# Reading a minibinder interface on a TfoX/Sxy regulator

A phenylalanine sits on a loop of the target, offering its aromatic ring amid methionine-rich strands and scattered arginines. The target is a TfoX/Sxy family transcriptional regulator of competence genes from Knoellia remsis, possibly just one domain of it. The binder is a helical miniprotein of 79 residues.

Target sequence: MPGVPVRGTMARMAYDEVLAQRVREIVGGDPDVTERKMFGGLGFMFGGSMGVAAASRGALMVRVDPEESEALTARAGVERMEMKGRSMAGWLLVDQSVLEGDAALEEWVERGADFARSLPPKE

Starting binder: MYFTKKQIKIVLDILYKFGIEKGKDEDIIPFFLYQMKEVMKELPKEEAYRILYNDLSKEMGIPPKEINEVIEEIKEAVN

The predicted pose of the binder on its target:
């Protein structure tokens, strides 16, 4: 076995731990927040609904009001997650370059958190 | 490997089916889309299939027979 991580395995399996810790610092004191690891990412649940997730390559997945998603994609580094034939309206992928500043990260985290909390509670 | 729209739909259909049957909610779908569109595109075909198999098995609990059928359907959807 090589002493250096296999590129495809390590890159695919790891969310950006630094980004995840930054998100945790923003929301970790909130009583309704839980974390859920899945598929190489770390989801942050607000009242049982995911509002943001740390993905690989430093990207943040952000849940937003579907009616606002097109306007938000006008911002640099923000793309809508969509699939022809199945709508992913309300899910954005925010590039790591947009998230370098703490204020920018906090804004995106709060946007996802606010939307997730607006949904019916889950456990 | 670049999955076509048809191939991604095949995976989405089984994720919806088993997500509902296993009590998983739709919050898992964005993770699979990210993996298929952004992560696996840089991998050889056989490695992408192996990772897809493992994720469907580990994260969704889908039985091996169902996963094998999905992978074969994906291979046939090249056209």
């Amino acid at each position: 076995m090589p002493g250096v991580p296999v590129r495809g395995t390590m890159a695919r399996m790891a969310y950006d731990e630094v980004l995840a810790q930054r998100v945790r610092e923003i929301v970790g004191g909130d009583p309704d927040v839980t974390e859920r690891k899945m598929f190489g990412g770390l989801g942050f649940m607000f009242g049982g609904s995911m509002g943001v997730a740390a993905a690989s390559r430093g990207a943040l997945m952000v849940r937003v009001d579907p009616e606002e998603s097109e306007a938000l994609t006008a911002r640099a580094g923000v793309e809508r997650m969509e699939m022809k034939g199945r709508s992913m309206a309300g899910w954005l992928l925010v590039d790591q370059s947009v998230l370098e500043g703490d204020a920018a990260l906090e804004e995106w985290v709060e946007r996802g958190a606010d939307f997730a909390r607006s949904l019916p509670p889950k456990e | 490997m670049y999955f076509t729209k048809k191939q991604i739909k095949i995976v989405l259909d089984i994720l919806y089916k088993f997500g509902i049957e296993k009590g998983k909610d739709e919050d898992i779908i964005p993770f699979f889309l990210y993996q298929m569109k952004e992560v696996m595109k840089e991998l050889p075909k056989e490695e992408a299939y192996r990772i897809l198999y493992n994720d469907l098995s580990k994260e969704m609990g889908i039985p091996p027979k169902e996963i094998n059928e999905v992978i074969e359907e994906i291979k046939e959807a090249v056209n």

Every structure here is computed, and every binding outcome is inferred from those models rather than measured. Each candidate makes a substitution in the working design, the best binder so far, and is compared with it.

## 1. E42Y

E42Y, in binder helix 2, is predicted to be harmless but brings no gain. The glutamate forms a salt bridge with target R57, whereas tyrosine packs against that arginine, plausibly a fair exchange. The working design keeps E42.

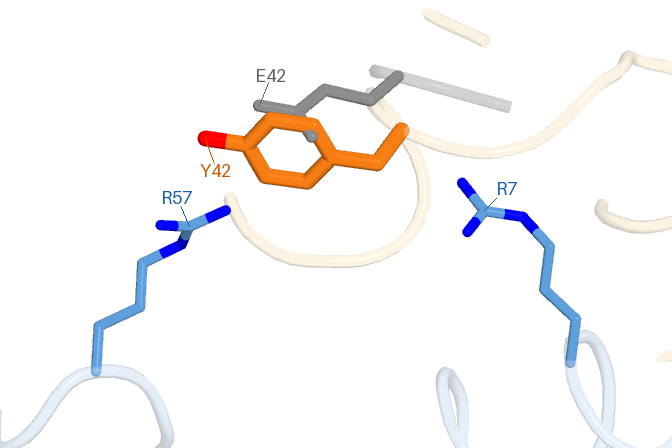
E42Y near target R7 and R57, with the old side chain gray, the new one orange and target residues blue. In every panel, a dashed line is a polar contact in that particular model; some don't hold up in repeat predictions, and the text doesn't count them.

## 2. K5M

With K5M in helix 1, the prediction stays level. Lysine has no lasting target contact, while methionine reaches target K84. Elsewhere, binder D27 gains a salt bridge to target K122, but binder I29 and P30 lose packing on target methionines. Gains and losses may cancel, and K5 stays.

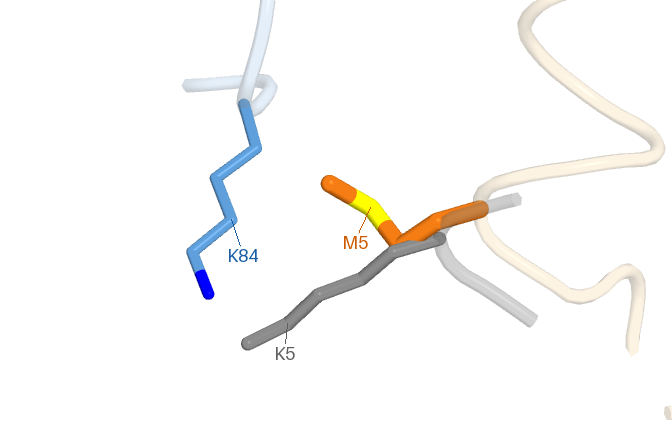
K5M beside target K84.

## 3. D55L

D55L, in helix 3, leaves the modelled interaction about as strong as before. Aspartate rests against target F39, the loop phenylalanine; leucine meets target M13 instead. Binder E47 and I51 also reach target T9, yet these contacts bring no advantage, and the substitution is dropped.

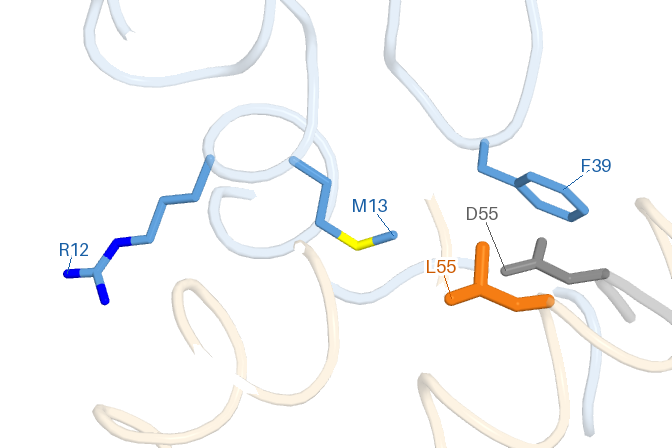
D55L with target R12, M13 and F39.

## 4. F32N

F32N, in helix 2, is predicted to be harmful. The original ring packs against target F39, and with asparagine the binder cannot be placed reliably. A small polar amide is probably a poor replacement for that nonpolar surface, though no new contacts can be read. F32 is retained.

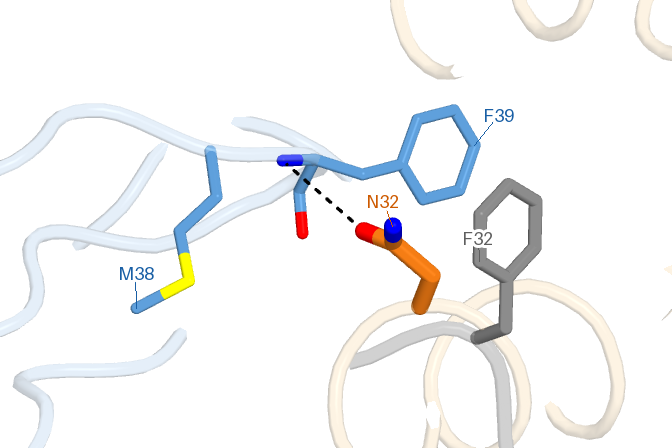
F32N near target M38 and F39.

## 5. D55F

D55F ranks about level with the working design. Phenylalanine keeps the aspartate's contact with target F39 and adds target M38. However, the binder shifts, and its Y34 loses contact with target A55 and S56 while gaining M81. Neither hydrophobic replacement at position 55 offers a net benefit, so aspartate remains.

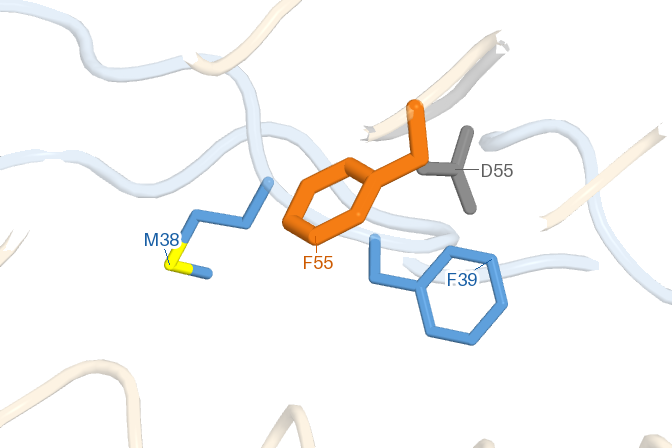
D55F with target M38 and F39, the old binder laid onto the new pose.

## 6. I28S

I28S, at the start of helix 2, comes out ahead in the prediction. Isoleucine packs against target M38 and F39, which serine only grazes. Nearby, binder E26 and D27 gain salt bridges to target R63 and K122, respectively, although some packing is lost elsewhere. The smaller residue may let this acidic loop settle against the positive charges. This candidate becomes the working design.

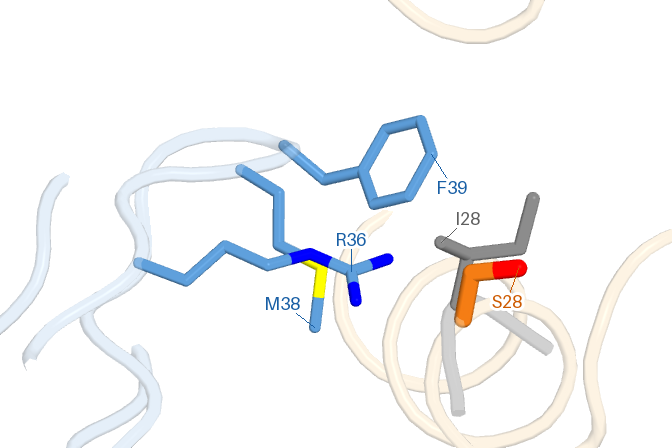
I28S near target R36, M38 and F39.

## 7. Q35K

The modelled interaction gets weaker with Q35K, midway along helix 2. Glutamine hydrogen-bonds to the backbone of target F39 and S56 and packs on F39 and A55. Lysine keeps only the F39 packing. An amide can both donate and accept hydrogen bonds, a versatility lysine lacks and this spot seems to need. Q35 stays.

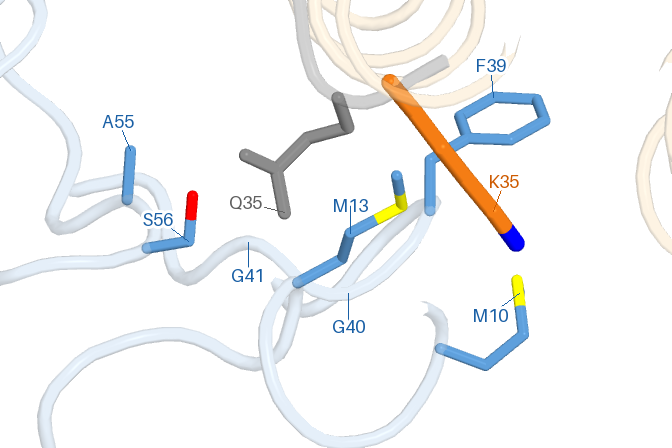
Q35K among target F39, G40, G41, A55 and S56.

## 8. E59I

E59I, in helix 3, is predicted to bind worse. Both side chains pack against target M38 and F39, so the local contacts do not explain the result. The cost may be indirect, since binder E26 loses its salt bridge to target R63 and binder D27 its packing on target M50. The glutamate is kept.

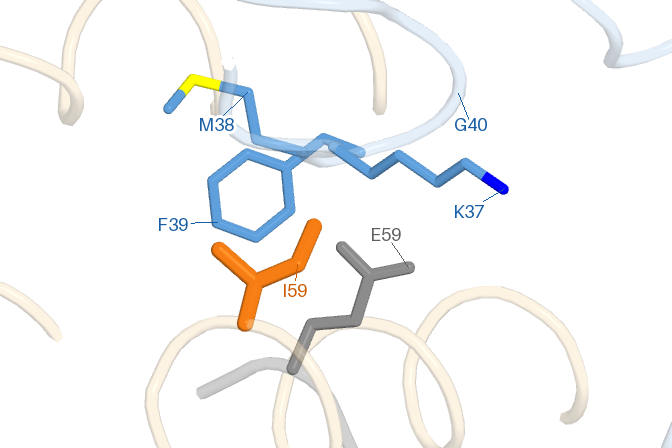
E59I beside target K37, M38, F39 and G40.

## 9. M40L

M40L, in helix 2, ranks far higher. Neither methionine nor leucine makes a persistent target contact. Elsewhere, binder S28 and F31 gain packing on target F39, and binder Y34 on target M88, while helix 1 gives up some contacts. Leucine is less flexible and favors helices, so it may steady the binding helix from within. The working design now carries I28S+M40L.

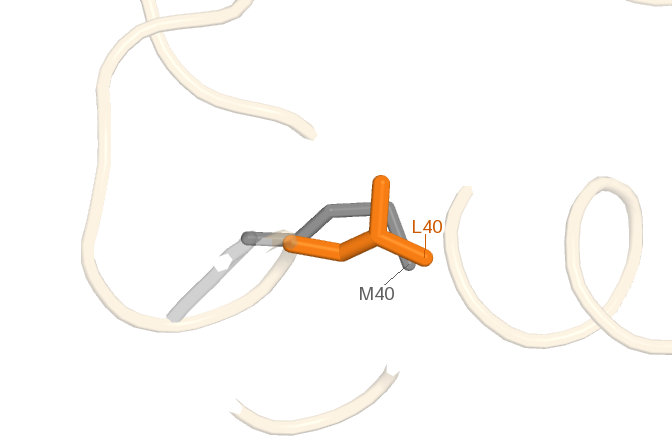
M40L, with no target residue close enough to be drawn.

## 10. Q35K

On this new background, Q35K comes out far behind in the prediction. Glutamine here also hydrogen-bonds to the side chain of target S56. Lysine loses that bond, the backbone bonds and the contact with target A55, leaving only packing on target F39. The repeat strengthens the case for the amide, which stays.

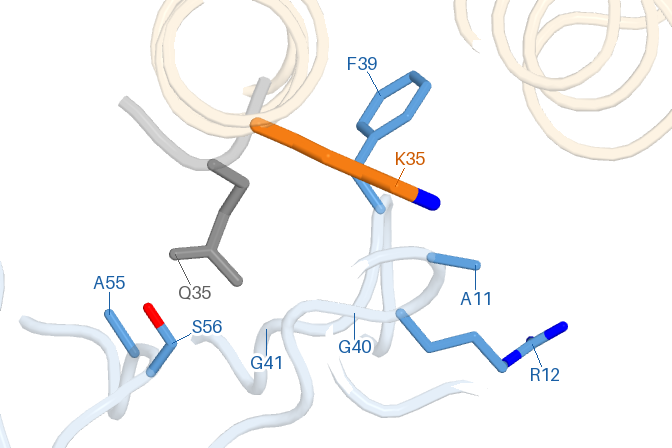
Q35K with target R12, F39, A55 and S56.

## 11. D13E

D13E, in helix 1, is predicted to be very harmful. Aspartate only brushes target M83, while the longer glutamate packs on target K84. Binder F31, Q35 and E38 lose contacts with target A55 and S56, hinting that helix 2 is disturbed, but the size of the penalty is hard to explain. D13 remains.

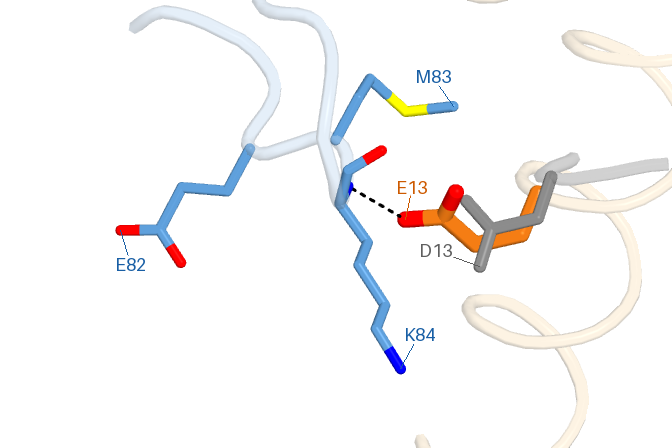
D13E near target E82, M83 and K84.

## 12. Y34L

Y34L, in helix 2, is predicted to bind much worse. Tyrosine lies among target M61, M81, M88, W91 and L93, and hydrogen-bonds to the backbone of M81 and W91. Leucine loses those bonds and no longer reaches M88 or L93. The pocket appears to suit a large ring with a polar tip, and Y34 is kept.

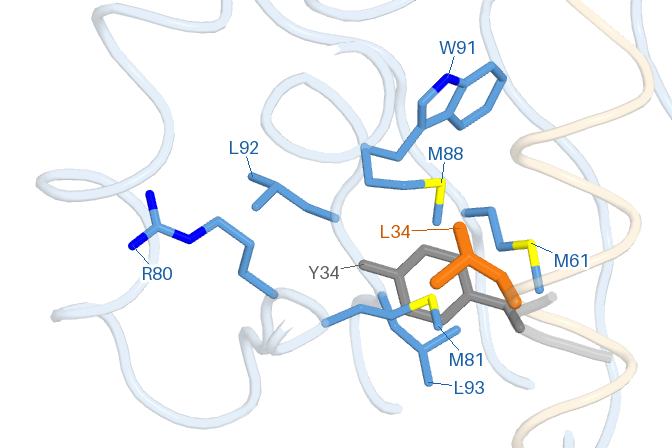
Y34L among target M61, M81, M88, W91 and L93.

## 13. E38R

With E38R in helix 2, the modelled interaction gets much weaker. Glutamate packs on target S56 and forms a salt bridge with target R57. Arginine hydrogen-bonds to S56 but puts a positive charge beside R57, and repulsion probably outweighs the new bond. The working design is unchanged.

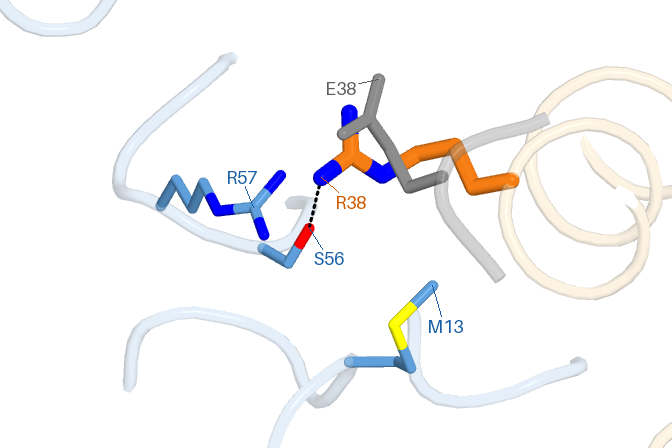
E38R with target M13, S56 and R57.

## 14. F32Y

F32Y ranks far lower. Tyrosine still packs on target F39, but binder S28 loses its contact with that ring, and binder E26 its salt bridge to target R63. The cause is uncertain, although together with F32N this suggests that the position dislikes polar groups. Phenylalanine stays.

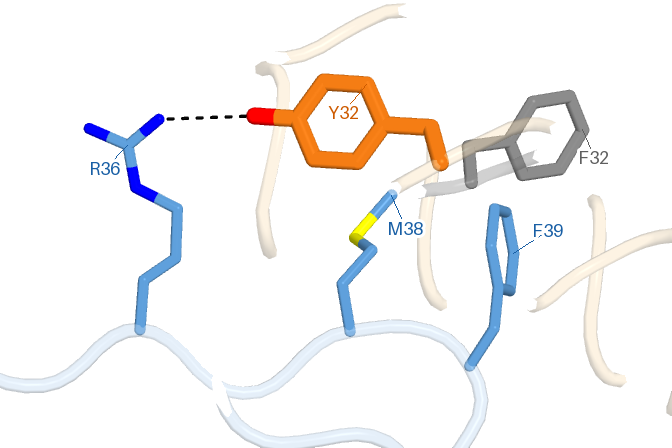
F32Y near target R36, M38 and F39.

## 15. P44G

P44G, in the loop between helices 2 and 3, is predicted to be strongly harmful. Proline packs on target M10, whereas the glycine variant has no dependable modelled position on the target. Glycine removes both the ring and its restraint on the backbone, and either loss could matter. P44 is retained.

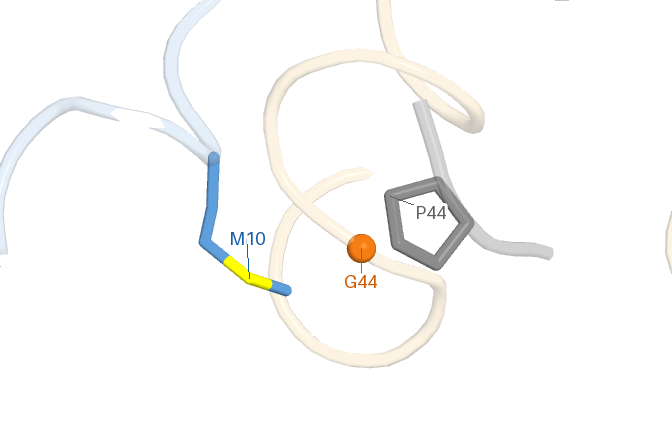
P44G beside target M10, the variant laid onto the earlier design's pose.

## 16. D25Y

D25Y, in the loop before helix 2, falls far behind in the prediction. Aspartate forms a salt bridge with target K122, while tyrosine finds no stable partner. The binder shifts, and its E26 lets go of target R63. The loop's negative charge seems to help position the binder, so D25 stays.

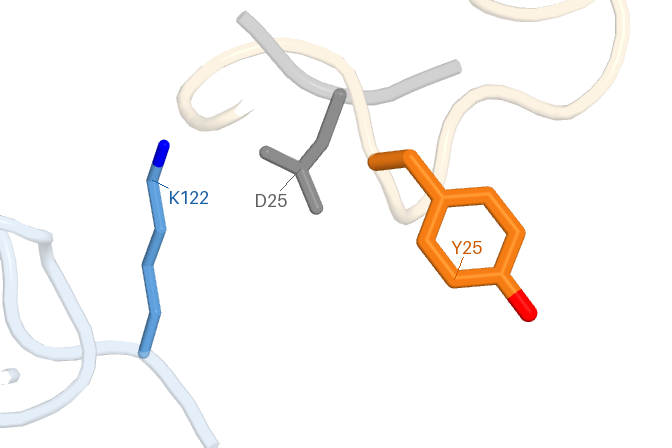
D25Y near target K122.

## 17. I51W

For I51W, in helix 3, predicted binding is much worse. Isoleucine packs against target R12; tryptophan instead meets target M10 and F39. The binder moves, and its S28 and F31 lose their packing on target F39. The bulky ring may gain its own contacts at the expense of helix 2, and it is not kept.

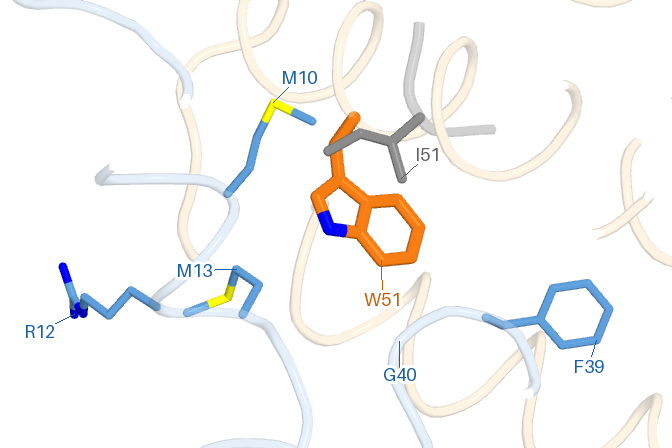
I51W with target M10, R12, M13 and F39.

## 18. L43P

L43P, just after helix 2, ranks far lower. Leucine packs on target M10 and A11, while proline reaches only A11. The salt bridge from binder E26 to target R63 and some helix 2 packing also disappear. Proline has no backbone NH and may distort the helix end. L43 remains.

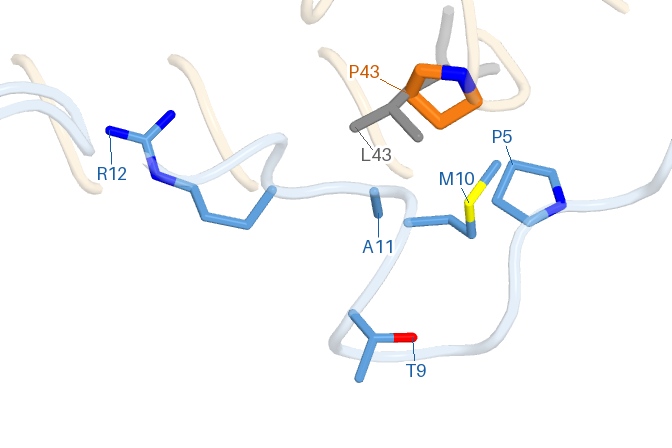
L43P beside target T9, M10, A11 and R12.

## What this target wants from a binder

The best design carries I28S+M40L. It ranks far higher than the start, and its interface is predicted with confidence.

Final binder: MYFTKKQIKIVLDILYKFGIEKGKDEDSIPFFLYQMKEVLKELPKEEAYRILYNDLSKEMGIPPKEINEVIEEIKEAVN

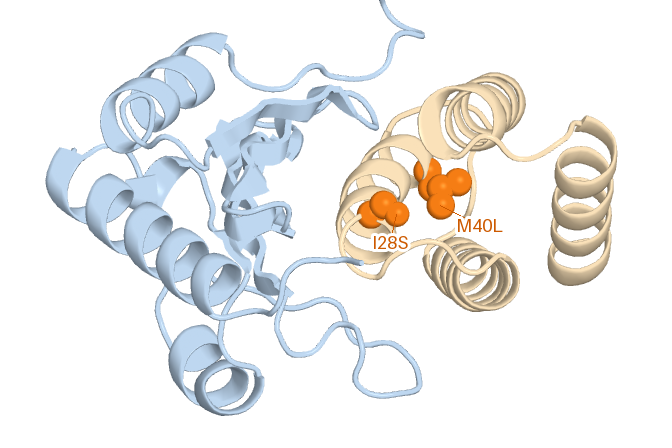
The whole final complex, with the target pale blue, the binder pale orange and the side chains that differ from the start as orange spheres.

The predictions favor an interface centered on binder helix 2. F31, not varied here, spreads over the target's strands and F39 loop. Position 32 suits a nonpolar ring against target F39, position 34 a tyrosine in the methionine-rich pocket by target W91, and position 35 a glutamine that bonds to the backbone of target F39 and S56.

Around that center, the models favor acidic binder residues: D25, E26 and D27 facing target K122 and R63, and E38 facing target R57. Binder L43 and P44 cover target M10, and I51 rests on target R12. Serine is preferred to isoleucine at binder position 28, and leucine to methionine at 40, both apparently for indirect reasons.

The predictions argue against positive charge at binder positions 35 and 38, polar groups at 32, a smaller side chain at 34, extra bulk at 51 and changes to the loop at 43 and 44. They also prefer the original D13 and E59, for less clear reasons. Positions 5, 42 and 55 tolerate the substitutions tried on the starting design, but the more hydrophobic side chains there bring no predicted gain.